Side-chain replacements in a minibinder against PurS

The target was phosphoribosylformylglycinamidine synthase subunit PurS from unclassified Spirochaetota.

Target sequence: MKKYRVLVKLKPNVLDPEGNTIKQAAERMGVQGLQSLRTGKVFEIETDDSMTREKIEELAKKVLINPVIQTFEVEG

Starting binder sequence: SSEIREEIRKKVYKEMNEKFEPLLKKVREEYEKGEIDIMEMLIKAYSKLFEIGNEVIFKVAKEFDVDADKVIKIVEKKIDELLEKIDEVVDELQ

Structure prediction before any mutation:
Amino acid sequence: MKKYRVLVKLKPNVLDPEGNTIKQAAERMGVQGLQSLRTGKVFEIETDDSMTREKIEELAKKVLINPVIQTFEVEG
Amino acid sequence: SSEIREEIRKKVYKEMNEKFEPLLKKVREEYEKGEIDIMEMLIKAYSKLFEIGNEVIFKVAKEFDVDADKVIKIVEKKIDELLEKIDEVVDELQ
């Protein structure tokens, strides 16, 4: 059994409504020092032994992300 | 050039204002009807404003054939102005 993580983040030139909303609400409540707050997602993937990192990368590129606005990083 | 940057700024401000006014009106109406409370109104208005910001960044970048990096700072500045307006509306309702 193999395990991979695919970390998905927004590109820097894309606003993150969820992250920015949380930051604005926190600052209104008095939280100080937040320079940036951005969200992301993690896909935790378990596979049989036939899987390879290269196949996970193809899955991410084609299915897991919108490559116009997101990037990914594979761990495993 | 500075002339292109000013045209981009004018377009951003026009697009943002046109999209923001009906957004704020709709969210305020939901609050006045009792469908959401004041904190839900604030959060919803913030979230929708940032969504509009993204729409305008990519629309304007495409129209002027420039990288989104040339547009995002202008949009962020306008968002700061509109965030203040949202805060003012919320404060008046409390």

All structures and binding outcomes here were computed, and none was measured.

The first mutant, F50Y/I57V, was predicted to bind more weakly than the starting design, which remained the incumbent. On the binder's second helix, F50 had rested against target P17 and N20, and I57 against target L15. The mutant could not be placed reliably, so neither replacement could be singled out.

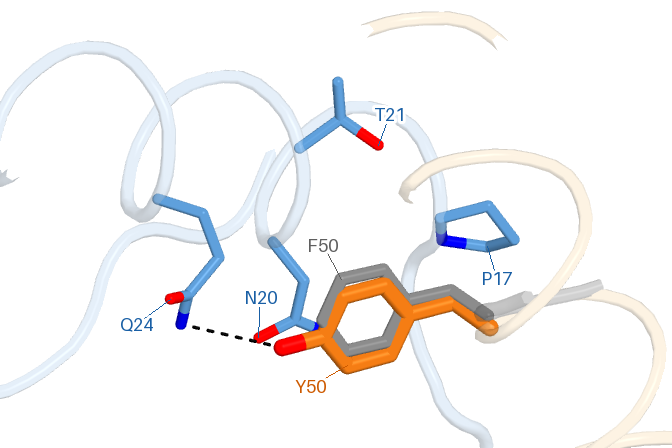
F50Y near target P17, N20, T21 and Q24, with the old side chain gray, the new one orange and target residues blue. In every panel, a dashed line is a polar contact in that particular model; the text goes by what most predictions agree on, which may be fewer bonds.

L42A scored about level with the incumbent and was not kept. Shortening this second-helix leucine removed its contact with target R28, and binder I43 lost target T21. New contacts may have compensated: binder V90 reached target R28, while binder M39 and S47 settled against target A25 and T21, respectively.

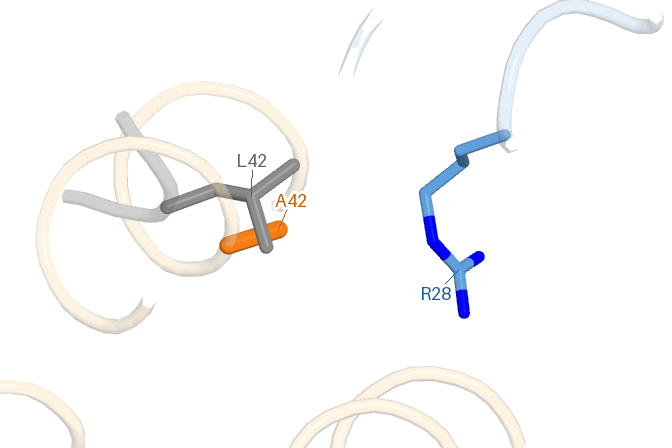
L42A beside target R28.

Predicted affinity rose sharply with S47Y, which became the incumbent. The serine, on the second helix, had offered only a backbone hydrogen bond to target T21. Tyrosine preserved that bond and added contacts with target P17 and E18. Its large ring probably covered a stretch of the target helix that serine was too small to reach.

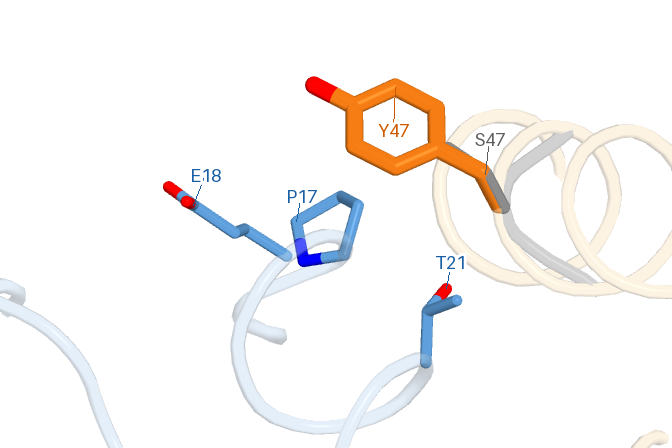
S47Y with target P17, E18 and T21.

F50I/E76K scored far below the incumbent. It exchanged the ring lying against target P17 and N20 for a smaller, branched side chain, and reversed a third-helix charge that had only grazed target L15. Losing the ring was a plausible cause, but there was no dependable model of the complex to confirm it.

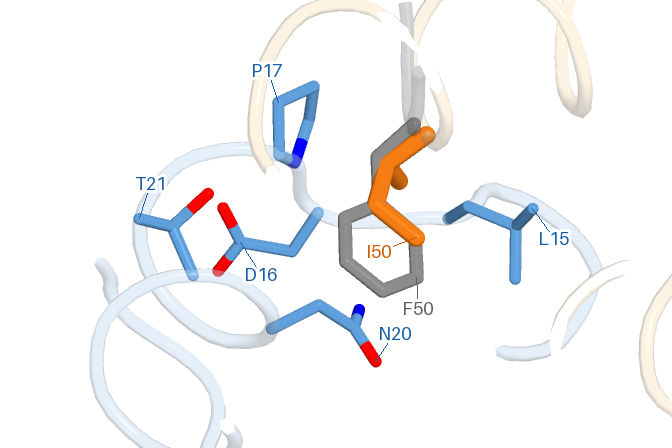
F50I among target L15, D16, P17, N20 and T21.

L42A/I43M/A68F/D87N was predicted to bind more tightly, and all four replacements were carried forward. On the binder's third helix, A68 had made no lasting contact, whereas phenylalanine reached target loop residues N13, V14 and V68. Methionine at binder position 43 kept target T21 and added A25. Binder N87 formed a hydrogen bond to target R28 in place of the aspartate's salt bridge, and although A42 again let go of that arginine, binder Y46 and V90 came against it. Extra nonpolar burial probably explained the gain, though no single replacement could be credited.

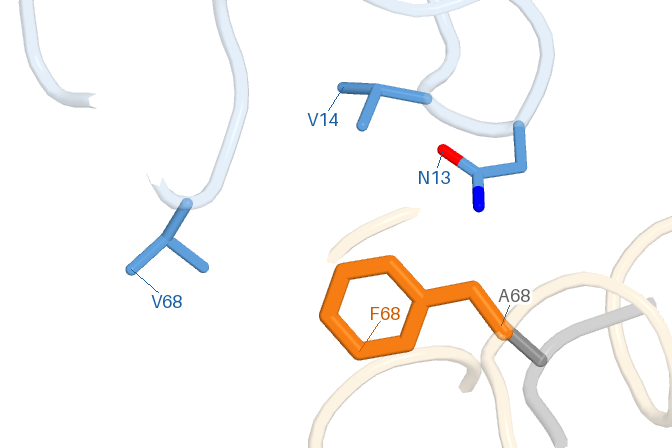
A68F with target N13, V14 and V68.

The calculation strongly disfavored M43I/Y47R/E51R/I72L. Both new arginines formed salt bridges with target E18, but binder position 47 lost target P17, position 43 lost target T21, and position 72, on the third helix, lost target V14. Binder N54 also gave up its hydrogen bond to the backbone of target L15. Elsewhere, binder M39 gained target R28 and M29, and binder Y46 traded its packing against target T21 and R28 for a hydrogen bond to the latter. The new charge pairs apparently could not repay the loss of close fit.

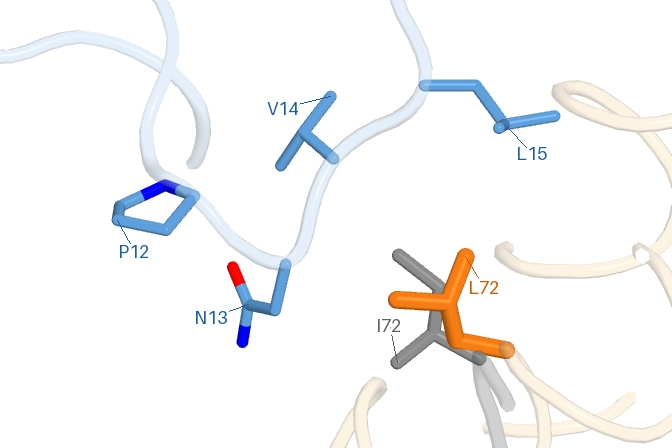
I72L with target P12, N13, V14 and L15.

E51Q/I57N left predicted affinity essentially unchanged, and the incumbent stayed. Glutamine touched target P17 as the glutamate had, suggesting that a charge was not essential at this second-helix position. Asparagine exchanged a nonpolar contact with target L15 for a hydrogen bond to the backbone of target N13, while binder F50 picked up target Q24 and binder F58 picked up target V14. The gains and losses seemed to cancel.

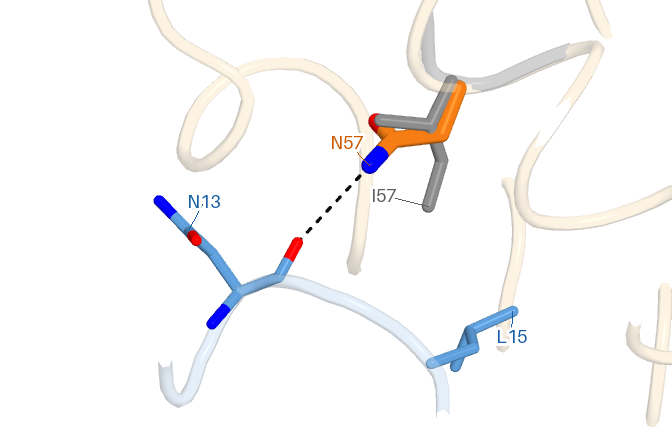
I57N beside target N13 and L15.

D91K was predicted to diminish binding. The aspartate, near the end of the third helix, had formed a salt bridge with target R28, whereas lysine, with the same charge as arginine, found no steady partner. Binder V90 lost its contact with that arginine too, and a new hydrogen bond to it from binder Y46 apparently fell short as a substitute.

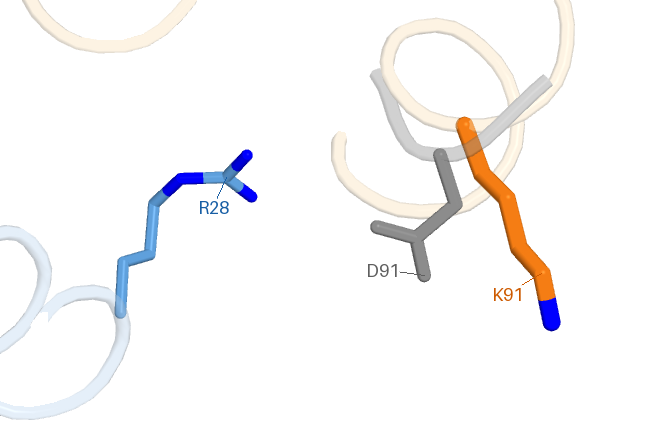
D91K beside target R28.

D91A also scored below the incumbent. The salt bridge disappeared, with the same changes at binder V90 and Y46. Since a neutral side chain was enough to incur a penalty, the likely cost in both mutants was the missing charge pair, with no need to invoke repulsion.

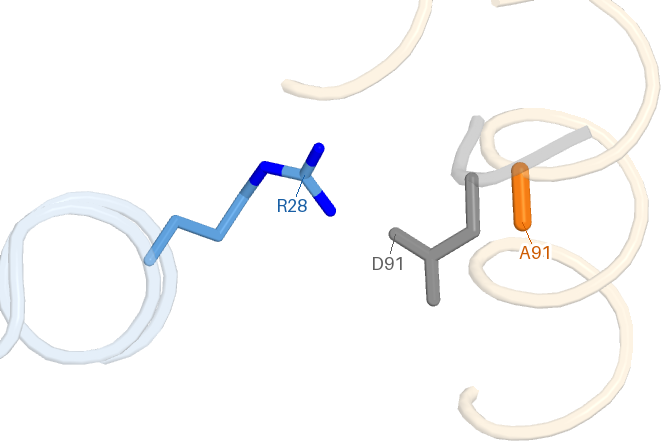
D91A beside target R28.

With E51D/G53A/L83R/D91V, predicted affinity fell steeply. In the incumbent, binder E51 had touched target P17, G53 had skimmed target L15, and third-helix L83 had leaned against target Q24. No trustworthy pose emerged for the mutant. Removing the D91 salt bridge probably contributed, given the single replacements there, but the share of the other three was unknown.

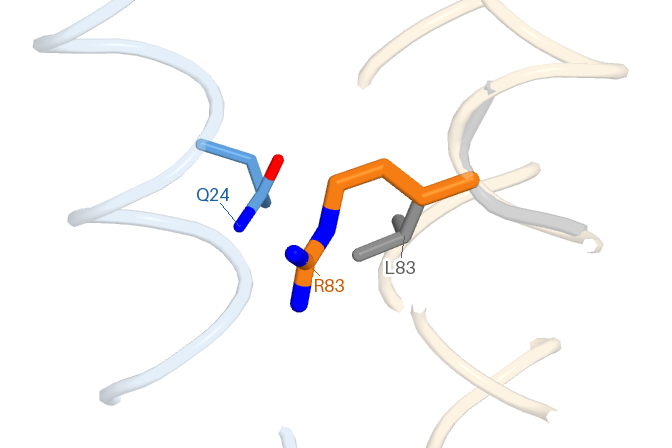
L83R near target Q24, with the mutant overlaid on the earlier design's pose.

E76A/L83F was predicted to bind much more weakly. Binder E76 had been marginal to the interface near target L15, while L83 had met target Q24 directly. A rigid ring may have fitted poorly in the leucine's space, but the mutant's placement was too uncertain to show this.

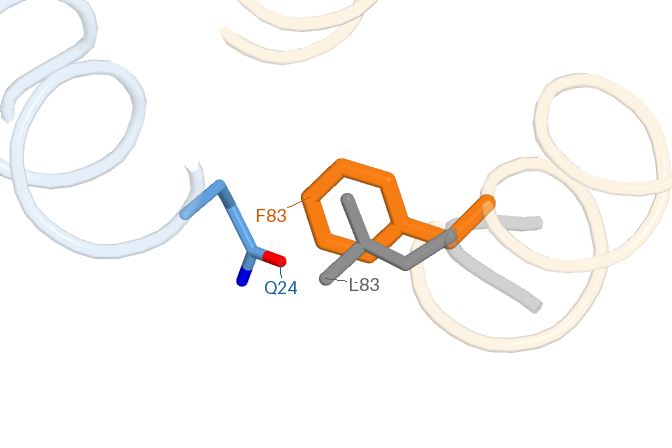
L83F beside target Q24.

G53D/N54R/I72A/N87Y was heavily disfavored by the calculation. Binder N54 had hydrogen-bonded to the backbone of target L15, with binder G53 close by. Binder I72 had covered target N13, V14 and L15, and binder N87 had bonded to target R28. The mutant gave no reliable complex. Placing two charged side chains near a partly nonpolar loop while trimming away its hydrophobic partner may have been too disruptive.

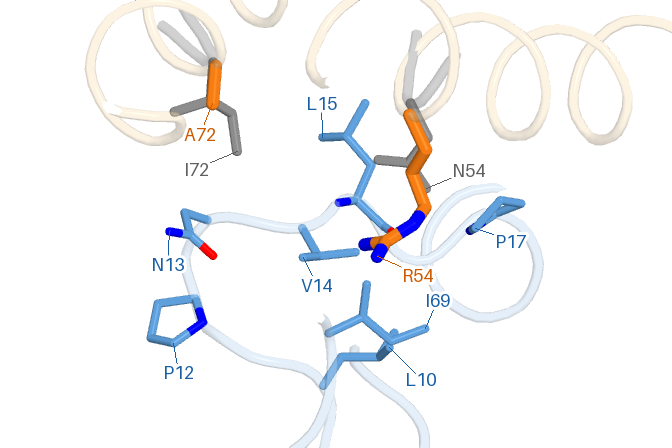
I72A and N54R overlaid on the earlier design's pose, with target L10, P12, N13, V14, L15, P17 and I69.

M43A/L83M scored far below the incumbent. Methionine at binder position 83 still met target Q24, but alanine at 43 only brushed target T21 and no longer reached A25. Binder Y46 lost target T21 and binder V90 lost target R28, although binder F50 gained target L15. Thinner coverage of the target helix was the likeliest explanation, though the two replacements were not tested separately.

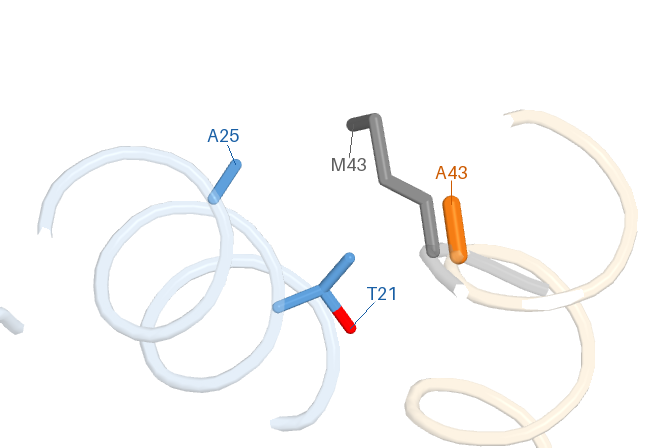
M43A with target T21 and A25.

Predicted affinity dropped a long way with E51L/N87G. Leucine maintained the contact with target P17, while glycine gave up the hydrogen bond to target R28. That one loss hardly explained so large an effect. Glycine tends to destabilize helices, so it might also have loosened the binder's third helix.

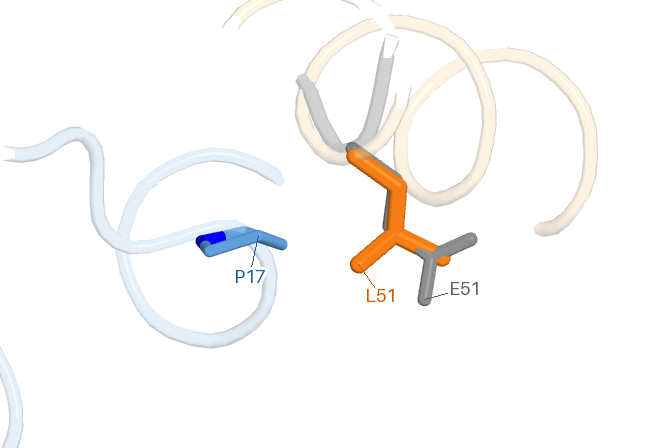
E51L beside target P17.

G53F/Q94E was predicted to diminish binding greatly. At the binder's C-terminal tail, glutamate turned a hydrogen bond with target R28 into a salt bridge, and binder D69 gained target N13. Yet phenylalanine, like the glycine before it, scarcely reached target L15, and binder E51, I57 and F68 lost target P17, L15 and V68, respectively. The added bulk on the second helix may have pushed its neighbors out of position.

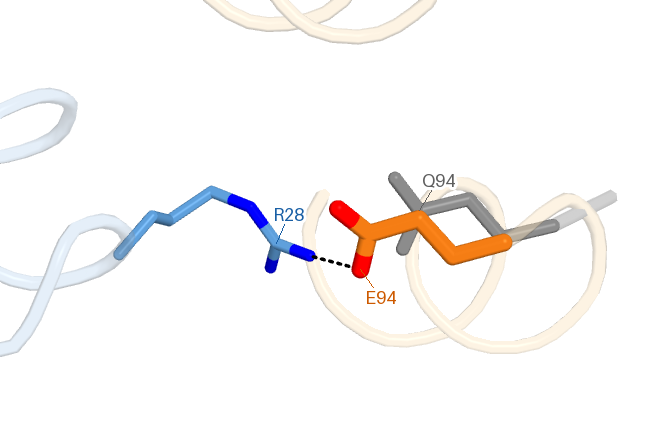
Q94E beside target R28.

F50Y/I57L was predicted to boost binding and became the incumbent. Tyrosine retained the ring contacts with target P17 and N20 and added a hydrogen bond to target Q24, whose amide is a natural partner for a hydroxyl. Leucine left target L15 and only grazed N13 and V14, while binder F58 gained target V14. F50Y had also appeared in the disfavored first mutant, so the different result presumably reflected leucine versus valine at position 57, the replacements adopted in between, or both.

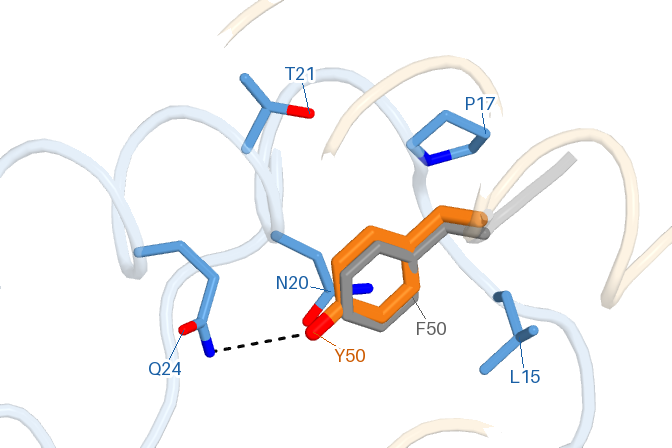
F50Y among target L15, P17, N20, T21 and Q24.

M43F/Y50L/L83F/Q94W scored far below the new incumbent. It removed the tyrosine that had engaged target P17, N20 and Q24. It also put large rings where binder M43 had met target T21 and A25, L83 had met target Q24, and Q94 had lightly touched target R28. Without a credible pose the cause remained open, although ring loss at position 50 and L83F had each appeared in an earlier, strongly disfavored mutant.

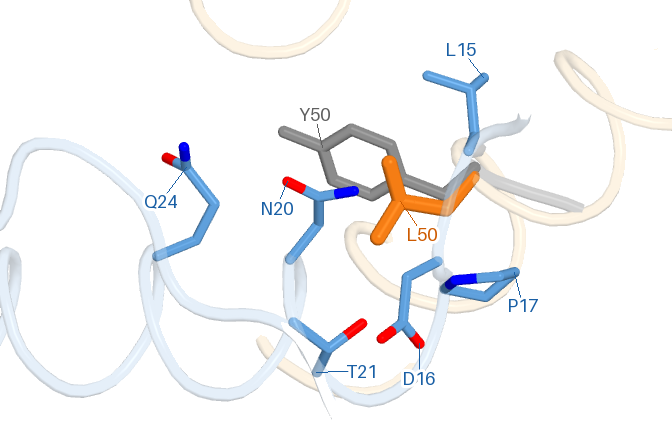
Y50L overlaid on the earlier design's pose, with target L15, D16, P17, N20, T21 and Q24.

L23M made no appreciable difference to predicted binding and was not adopted. Neither leucine nor methionine at this first-helix position engaged the target consistently, so the conservative swap probably left the interface undisturbed.

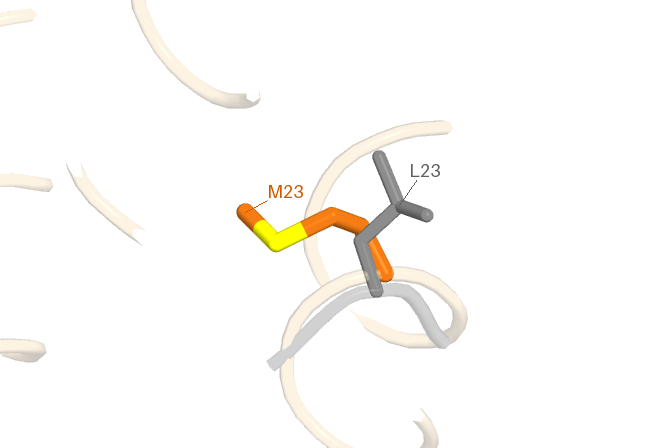
L23M, with no target residue close enough to be drawn.

The best design overall was the one reached with F50Y/I57L. It carried L42A/I43M/S47Y/F50Y/I57L/A68F/D87N, had a confidently modelled interface, and was predicted to bind far more tightly than the start.

Final binder sequence: SSEIREEIRKKVYKEMNEKFEPLLKKVREEYEKGEIDIMEMAMKAYYKLYEIGNEVLFKVAKEFDVDFDKVIKIVEKKIDELLEKINEVVDELQ

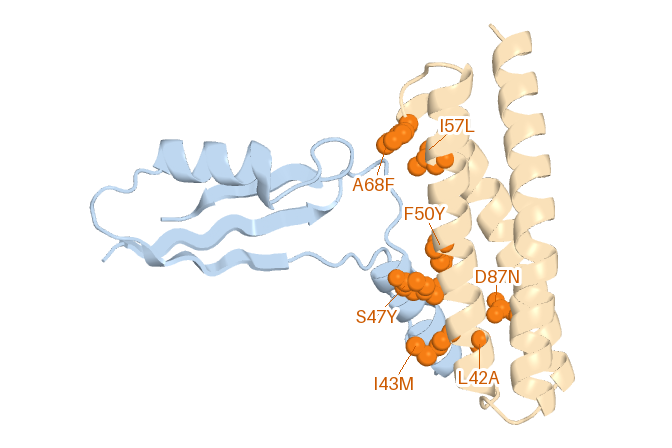
The whole final complex, with the target pale blue, the binder pale orange and the side chains that differ from the start as orange spheres.

Along the target helix, the predictions favored broad aromatic and nonpolar coverage from the binder's second helix. The clearest case was tyrosine at binder position 47, against target P17, E18 and T21, the only gain traced to a single replacement. Combined mutants also pointed to a ring at position 50 over target P17 and N20, with tyrosine adding a bond to Q24, and to methionine at position 43 across target T21 and A25.

At the target loops, the favored design used binder N54 to hydrogen-bond to the backbone of target L15, with hydrophobic binder F58, F68, I72 and I79 covering target N13 to L15, V68 and I69. At the other end, the predictions favored an acid at binder position 91 opposite target R28, with V90 alongside and leucine kept at 83 against target Q24. The calculation disfavored removing that acid. With less certainty, since those replacements came in groups, it also disfavored shrinking binder position 43, losing the ring at 50, enlarging G53, putting glycine at 87, and gaining salt bridges at the expense of existing packing.